# A nanobody against a Streptomyces transposase family protein

The target is a transposase family protein from Streptomyces, and the sequence used here may be just one domain of it. The site is a largely helical surface with adjoining loops. The binder is a 118-residue nanobody.

Target sequence: MRLRLAHCTTTELRAWTALTGPQMHHLVRQLWEIAPDTGRGRSWALPFADRVLLIVLAYRTNLTMQQLGTLFGVSHAAAYRVVARLA

Starting nanobody: QVQLVETGGGLVQPGGSLKLSCAASGSIDSIILDGWYRQAPGKQRELVATMFDDGSTYSEDSVKGRFTISRDNAKNTVYLQMNSLKPEDTAVYYCNALIRSRGYGDYWGQGTQVTVSS

Predicted starting complex, target first:
């Protein structure tokens, strides 16, 4: 599976995350201000908005990092790094 | 530095159409988030359309089905196609982009006036 925000309808986004499109927009802005993707080091496996989606799912569901990795089509280590960046 | 320049505003009759453009210039590594906002006189600025860095888009309910955000990556230009315009769409429209370019930046255009009046 390769879950991406681009594959979510507004209805699906709300069902999975309880966020509207504008709320997702504002969340992406807020997280970018806190932890901007400006750094050197490894490139991210996911676009920034999809990393935010993964983080939201990690907090709103009981999915493990392995299950999140499978869902987004990335390793569980990559999923862990996404969540740990903002922890 | 990055600059955003908006064009395409103007005076239009109810039911008409306009296409707004927001051209980004300067040193750009990637665009994280594009947004169109509007501000009517005496009101707070409100988000009307979003494009995320994975290409997904959303529009506010008040403009859904009428306004469409799109992007031409070759021109570093984001567009807002505005159809079936109503007097309540009258506002200054601003583009905003979160851009990575040796760090990060939150950039705003100067605004372009859209007036819908019979």
């Amino acid at each position: 599976m390769r879950l991406r925000l681009a594959h979510c309808t507004t209805t699906e986004l709300r069902a999975w995350t309880a966020l509207t499109g504008p709320q997702m927009h504002h969340l992406v802005r807020q997280l970018w201000e806190i932890a901007p993707d400006t750094g050197r080091g490894r490139s991210w496996a996911l676009p920034f908005a999809d990393r935010v989606l993964l983080i939201v799912l990690a907090y709103r569901t009981n999915l493990t990092m392995q299950q999140l990795g499978t869902l987004f089509g990335v390793s569980h280590a990559a999923a862990y790094r996404v969540v740990a960046r903002l922890a | 530095q990055v600059q955003l320049v908006e064009t395409g505003g103007g005076l239009v009759q109810p039911g008409g159409s306009l296409k707004l453009s927001c051209a980004a210039s300067g040193s750009i590594d990637s665009i994280i988030l594009d947004g169109w906002y509007r501000q009517a006189p005496g009101k707070q600025r409100e988000l009307v359309a979003t494009m995320f860095d994975d290409g997904s888009t959303y529009s506010e309910d008040s403009v859904k089905g009428r306004f469409t955000i799109s992007r031409d990556n070759a021109k570093n230009t984001v567009y807002l196609q505005m159809n079936s315009l109503k007097p309540e769409d009258t506002a200054v429209y601003y583009c905003n982009a979160l851009i990575r370019s040796r760090g990060y930046g939150d950039y705003w255009g100067q605004g372009t006036q859209v007036t819908v009046s019979s």

Numbering runs sequentially along each chain, without an antibody scheme. Nothing here has been tested at the bench: all structures and effects on binding are model predictions.

At the start, the nanobody's CDR2 loop lies against target Leu5, Ala6 and the stretch from Pro47 to Asp50. CDR1 and CDR3 meet target Arg29 and Trp32, while framework residues reach target Pro22 and His25. Each mutant is made from, and compared with, the best design so far, called the reference.

## Ile32Trp/Leu98Asp

This mutant ranks far worse than the starting design. In the reference, binder Ile32 rests against target Trp32 and Phe48, and binder Leu98 against target Arg29 and Trp32. The mutant has no reliable predicted pose, so its contacts cannot be read. Extra bulk at 32 or a charge beside the target's indole ring could each be responsible.

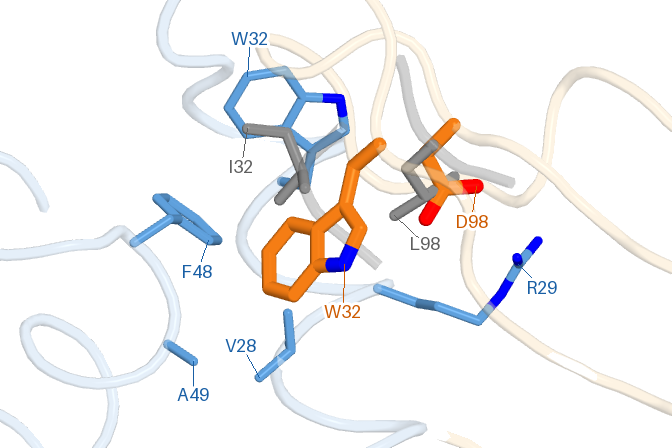
Ile32Trp/Leu98Asp overlaid on the reference pose near target Arg29, Trp32 and Phe48, with old side chains gray, new ones orange and target residues blue. Throughout, dashed lines are the polar contacts of just the one model drawn; a bond that most other predictions lack is treated as absent in the text.

## Ile32Leu

Ile32Leu is far inferior by the score, and the model cannot place it with confidence. Leucine matches isoleucine in size and hydrophobicity but branches one carbon farther from the backbone. This suggests that shape matters, either against target Trp32 and Phe48 or within CDR1 itself.

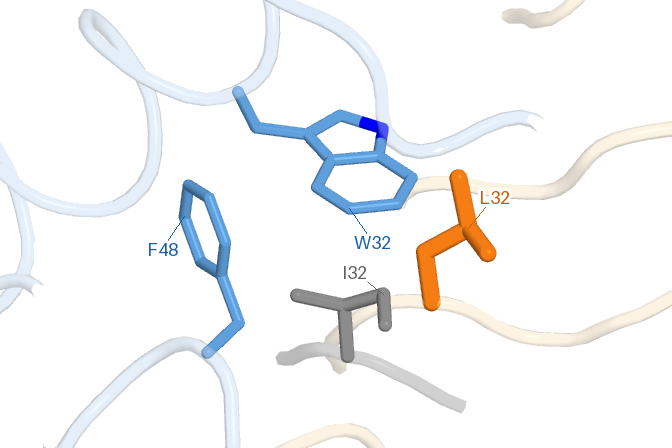
Ile32Leu beside target Trp32 and Phe48.

## Tyr58Thr/Asn96Ser/Asp106Asn

Together these mutations rank far worse, leaving no dependable pose. Binder Tyr58 normally covers target Leu5, Thr10, Leu13 and Gly21, a span too wide for threonine. Binder Asn96 hydrogen-bonds to target Arg29, and binder Asp106 forms a salt bridge with it. Shortening one partner and neutralizing the other may loosen the hold on that arginine.

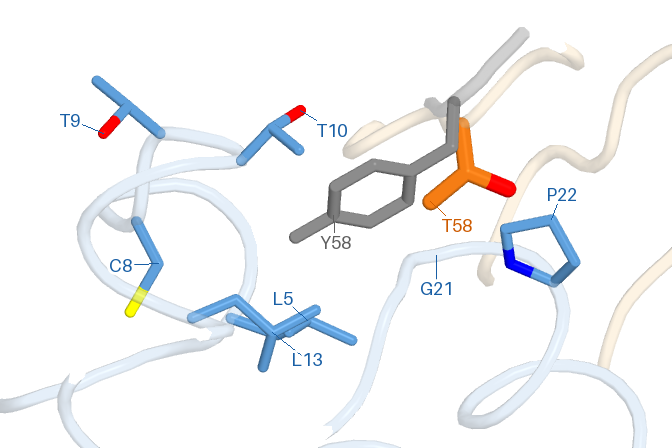
Tyr58Thr superimposed on the reference pose near target Leu5, Thr10, Leu13 and Gly21.

## Asp34Glu

Asp34Glu ranks better and becomes the reference. The CDR1 side chain keeps its charge and gains a methylene, yet it only grazes target His25, before and after. The new contacts lie elsewhere: binder Leu33 reaches target Val28, and binder Arg100 packs against target Asp37. The benefit may be indirect, through a small adjustment of the loops.

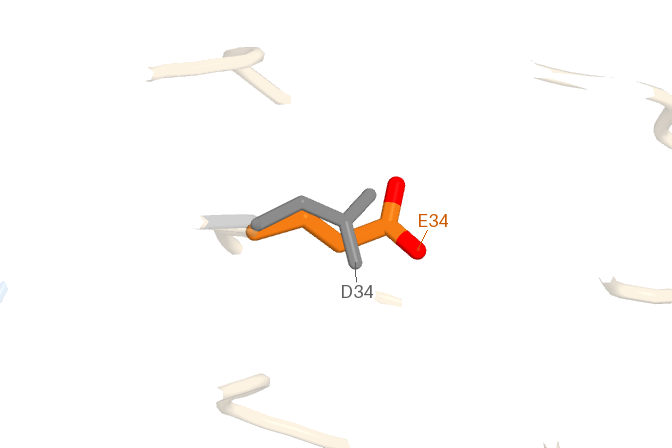
Asp34Glu, with no target residue close enough to draw.

## Asp54Ile/Tyr104Trp

The pair is far inferior to the new reference, and its placement is uncertain. Binder Asp54 hydrogen-bonds to the backbone of target Leu5 and Ala6, though it also sits near the like charge of target Asp50. Isoleucine removes that charge but adds branched bulk. In CDR3, tryptophan enlarges a ring that lies against target Trp32 and Pro36. Either could crowd the interface.

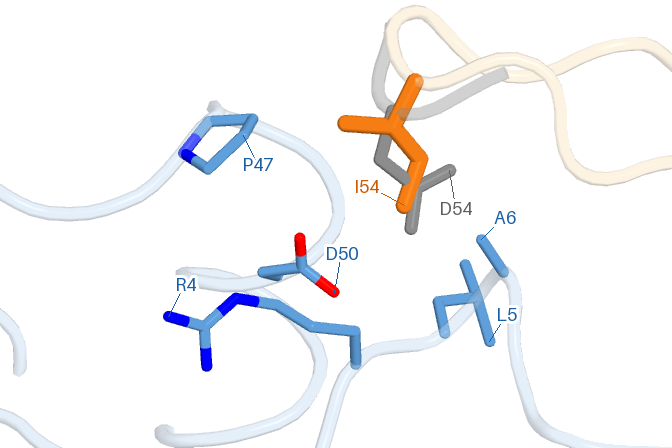
Asp54Ile near target Leu5, Ala6, Pro47 and Asp50.

## Leu33Ile/Thr50Ile/Asp54Asn

This combination ranks far worse, with no trustworthy pose. Binder Leu33 lies along target His25, Val28 and Arg29, and binder Thr50 hydrogen-bonds to that histidine. Isoleucine changes the branching at 33 and removes the hydroxyl at 50, so both may disturb the fit around target His25. Any effect of neutralizing binder Asp54 is masked.

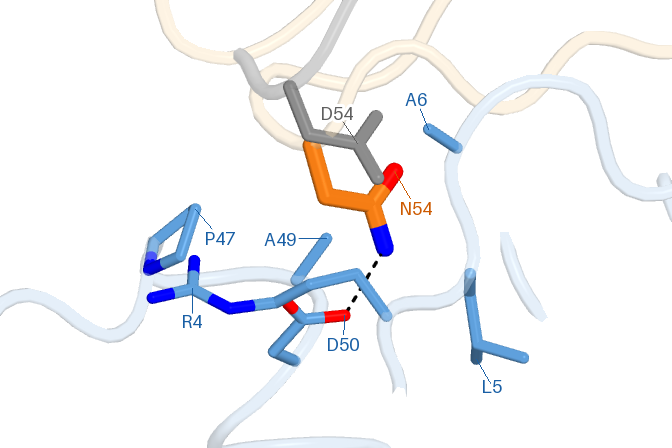
Asp54Asn among target Leu5, Ala6, Pro47 and Asp50.

## Ile32Leu, with Glu34 present

Once more, Ile32Leu ranks far worse and yields no convincing complex. The isoleucine still contacts target Trp32 and Phe48 in the reference. Getting the same result in both backgrounds strengthens the inference that hydrophobicity alone is insufficient here.

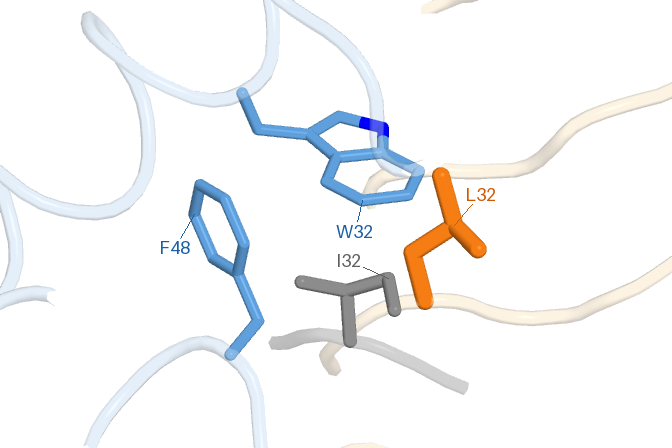
Ile32Leu next to target Trp32 and Phe48.

## Asp53Glu

By the score, Asp53Glu is far inferior, and the model settles on no firm pose. Binder Asp53 packs against target Pro47 and Phe48 and hydrogen-bonds to the backbone of target Phe48 and Ala49. The charge is unchanged, so the longer side chain probably fits poorly with CDR2 as it stands.

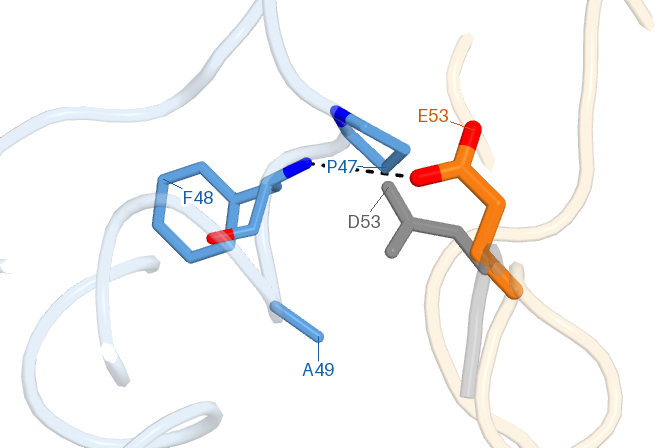
Asp53Glu beside target Pro47, Phe48 and Ala49.

## Ser56Asp/Asp106Tyr

These mutations rank far worse and leave the binding mode unresolved. Binder Ser56 touches target Leu5 and Ala6, nonpolar neighbors that offer a carboxylate little compensation for lost water. Tyrosine at 106 cannot keep the salt bridge to target Arg29. Both are plausible costs.

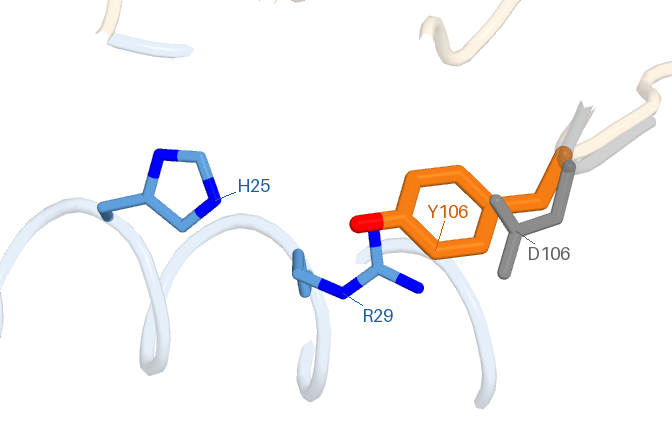
Asp106Tyr overlaid on the reference pose near target His25 and Arg29.

## Thr50Ile/Phe52Tyr/Asp54Pro

The mutant is far inferior and cannot be docked convincingly. Binder Phe52 nestles among target Leu5, Met24, His25, Val28 and Ala49, a mostly nonpolar pocket where an added hydroxyl may lack room or a partner. Meanwhile, isoleucine at 50 cannot hydrogen-bond to target His25 through its side chain, and proline constrains the CDR2 backbone.

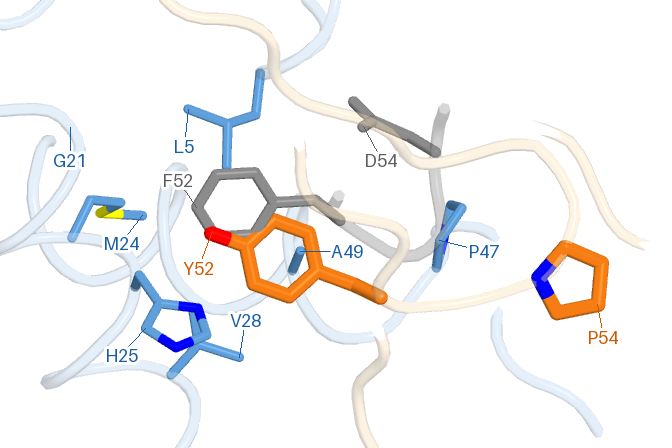
Phe52Tyr and Asp54Pro with target Leu5, Met24, His25, Val28 and Pro47.

## Asp54Asn/Ser56Gly/Asp106Phe

This set also ranks far worse, without a credible pose. Asparagine retains hydrogen-bonding ability at 54, but glycine removes the side chain next to target Leu5 and Ala6 and may loosen CDR2. Phenylalanine at 106 gives up the charge pairing with target Arg29. Their effects cannot be separated.

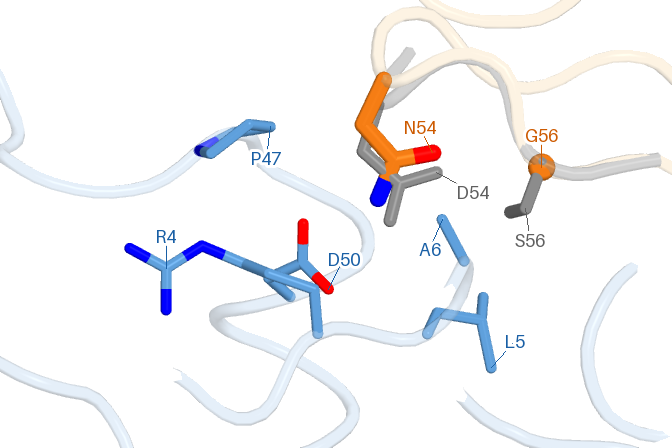
Asp54Asn and Ser56Gly placed on the reference pose near target Leu5, Ala6 and Asp50.

## Phe52Ser/Asp53Tyr/Tyr58Val

Far inferior by the score, this mutant has no well-defined position on the target. Serine would leave the pocket around binder Phe52 largely empty, and valine offers less surface than binder Tyr58 to target Leu13 and Gly21. Tyrosine at 53 adds a large ring where aspartate fits closely against the target backbone.

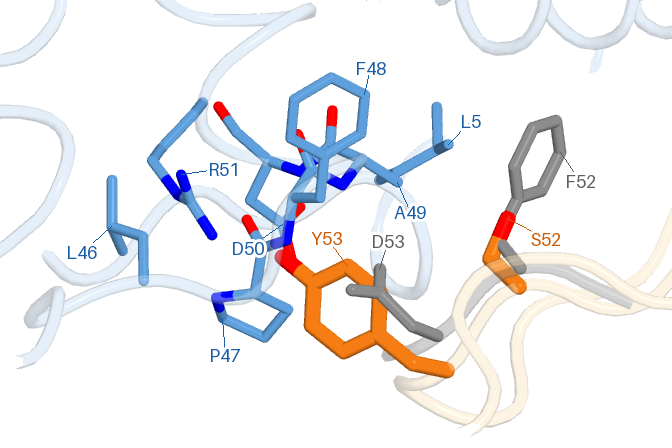
Phe52Ser and Asp53Tyr laid over the reference pose near target Leu5, Pro47, Phe48 and Ala49.

## Leu33Arg/Asp54Glu/Asp106Leu

The result ranks far worse, and no pose is secure. Arginine at 33 would bring a positive charge beside target Arg29 just as leucine at 106 removes that residue's acidic partner. Glutamate at 54 keeps a negative charge near target Asp50. Unfavorable electrostatics is a reasonable, unproven explanation.

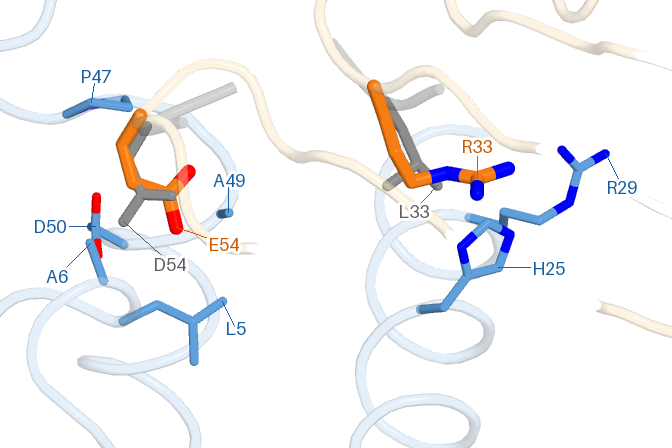
Leu33Arg and Asp54Glu on the reference pose with target His25, Arg29 and Asp50.

## Asp53Glu/Asp54Ala/Ser56Ala

This mutant is superior by the score, and all its mutations pass into the reference. Binder Glu53 now only brushes target Pro47 and Phe48, and binder Ala54 scarcely meets target Ala6. The backbone hydrogen bonds from both positions disappear, but so does the like-charge contact with target Asp50. Binder Ala56 stays against target Leu5.

Elsewhere, binder Tyr58 gains a hydrogen bond to the backbone of target Cys8, binder Leu47 reaches target His26, and binder Tyr104 meets target Thr38. Since Asp53Glu alone ranks far worse, the alanines evidently change its context, perhaps by relieving repulsion and letting CDR2 resettle. The lost hydrogen bonds prove dispensable in this setting.

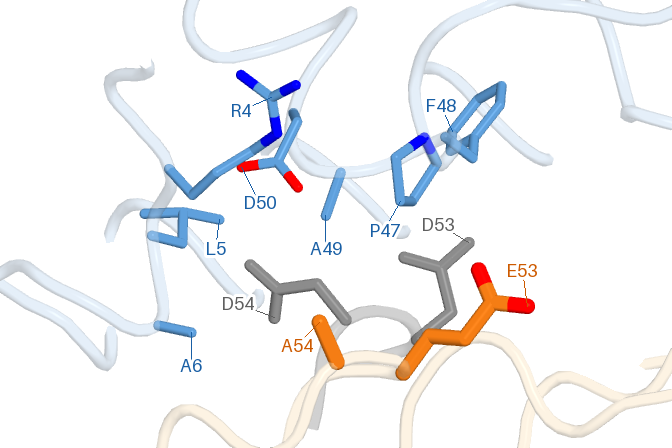
Asp53Glu and Asp54Ala near target Ala6, Pro47, Phe48 and Asp50.

## Gly35Glu/Phe52Thr/Asp106Ile

Against the updated reference, this mutant ranks far worse and lacks a reliable pose. Binder Gly35 lies at the edge of contact with target His25, where glutamate may not fit. Threonine is probably too small for the pocket that binder Phe52 fills, and isoleucine forfeits the salt bridge to target Arg29.

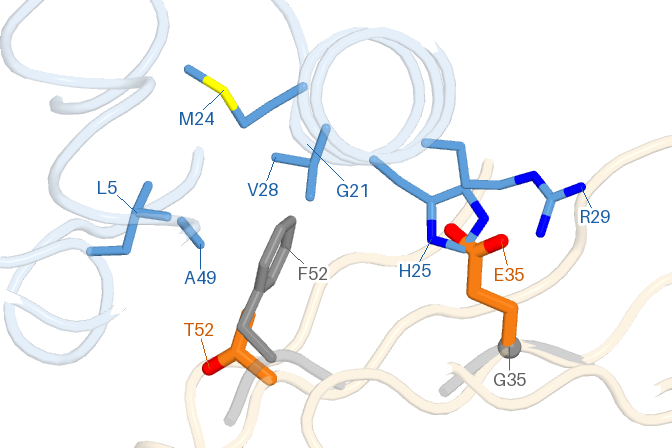
Gly35Glu and Phe52Thr overlaid on the reference pose among target Leu5, Met24, His25 and Val28.

## Ala54Gly/Ala56Gly/Asp106Phe

These changes are far inferior, and the predicted placement becomes unreliable. The glycines remove light contacts with target Ala6 and Leu5 and may make CDR2 too flexible. The salt bridge from binder Asp106 to target Arg29 is again sacrificed, so the glycines cannot be judged alone.

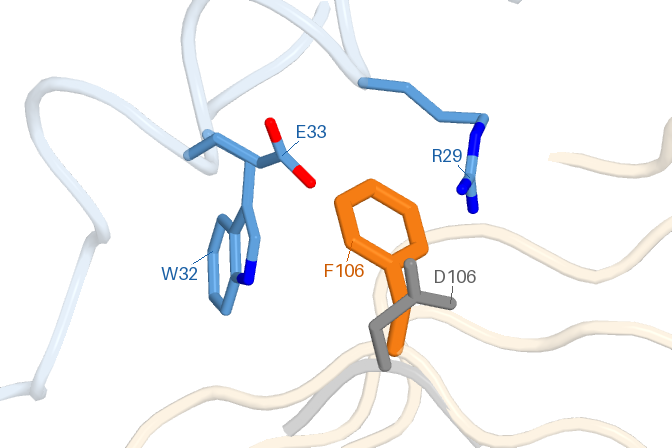
Asp106Phe beside target Arg29, Trp32 and Glu33.

## Tyr58Val/Asn96Leu/Tyr104Gln

This mutant ranks worse, though it retains a readable pose. Binder Val58 keeps contact with target Gly21 but loses target Thr10, Leu13 and the hydrogen bond to Cys8. Binder Leu96 packs against target Arg29 instead of hydrogen-bonding to it. Binder Gln104 retains target Pro36 but loses Trp32 and Thr38.

Other contacts shift too: binder Tyr37 gains a hydrogen bond to target Arg29, while binder Leu47 and Glu60 lose target His26 and Pro22, respectively. The gains apparently fail to offset the losses.

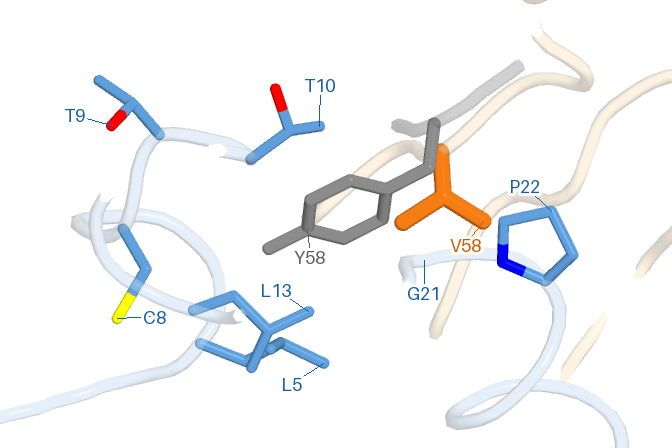
Tyr58Val near target Cys8, Thr10, Leu13 and Gly21.

## Leu98Phe/Gly105Asn

The pair ranks better, and both mutations are carried forward. Binder Phe98 contacts target Arg29 and Trp32, as leucine does, but an aromatic face may suit their flat guanidinium and indole groups better. Binder Asn105, like the glycine, hardly touches target Trp32. Neither mutation is tested alone.

Binder Asp61 gains a salt bridge to target Arg14, binder Arg100 reaches target Trp32, and binder Ala56 meets target Ala6. In exchange, binder Ile32 loses target Phe48, and binder Tyr104 loses target Trp32 and Pro36.

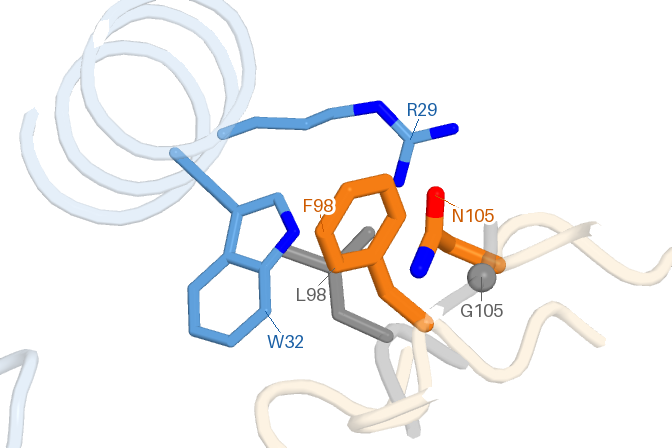
Leu98Phe/Gly105Asn beside target Arg29 and Trp32.

## The final design

The best design carries Asp34Glu/Asp53Glu/Asp54Ala/Ser56Ala/Leu98Phe/Gly105Asn. It ranks far better than the start, and its interface is predicted with confidence.

Final nanobody: QVQLVETGGGLVQPGGSLKLSCAASGSIDSIILEGWYRQAPGKQRELVATMFEAGATYSEDSVKGRFTISRDNAKNTVYLQMNSLKPEDTAVYYCNAFIRSRGYNDYWGQGTQVTVSS

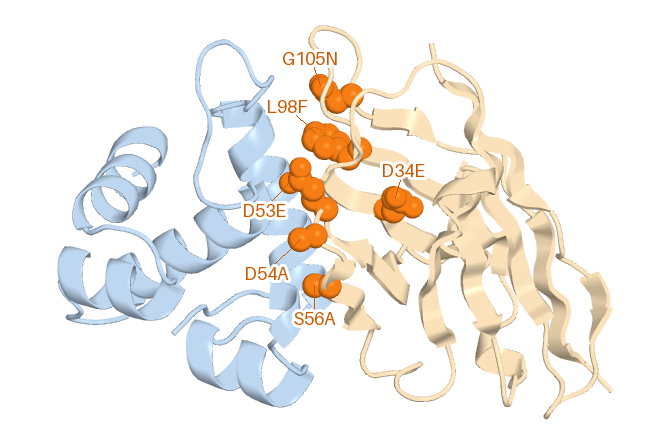
The whole final complex, with the target pale blue, the binder pale orange and side chains that differ from the start as orange spheres.

## What this target wants from a binder

The predictions favor an aromatic CDR2, with binder Phe52 in the pocket around target Met24 and Val28, and binder Tyr58 across target Thr10, Leu13 and Gly21. Target His25 takes hydrogen bonds from binder Tyr37 and Thr50, with binder Leu33 alongside. Target Arg29 is served by the amide of binder Asn96 and the carboxylate of binder Asp106, while target Trp32 meets the nonpolar binder Ile32 and Phe98. At the edges, binder Asp61 and Arg100 pair with target Arg14 and Asp37.

Glutamate is favored at binder position 34. At 53 it is favored only together with the small, neutral alanines at 54 and 56.

The clearest changes to avoid are Ile32Leu and an unaccompanied Asp53Glu. Every mutant that replaces binder Phe52, Tyr58 or Asp106 also ranks worse, though always with other mutations present. Keeping those residues is the cautious choice for predicted binding.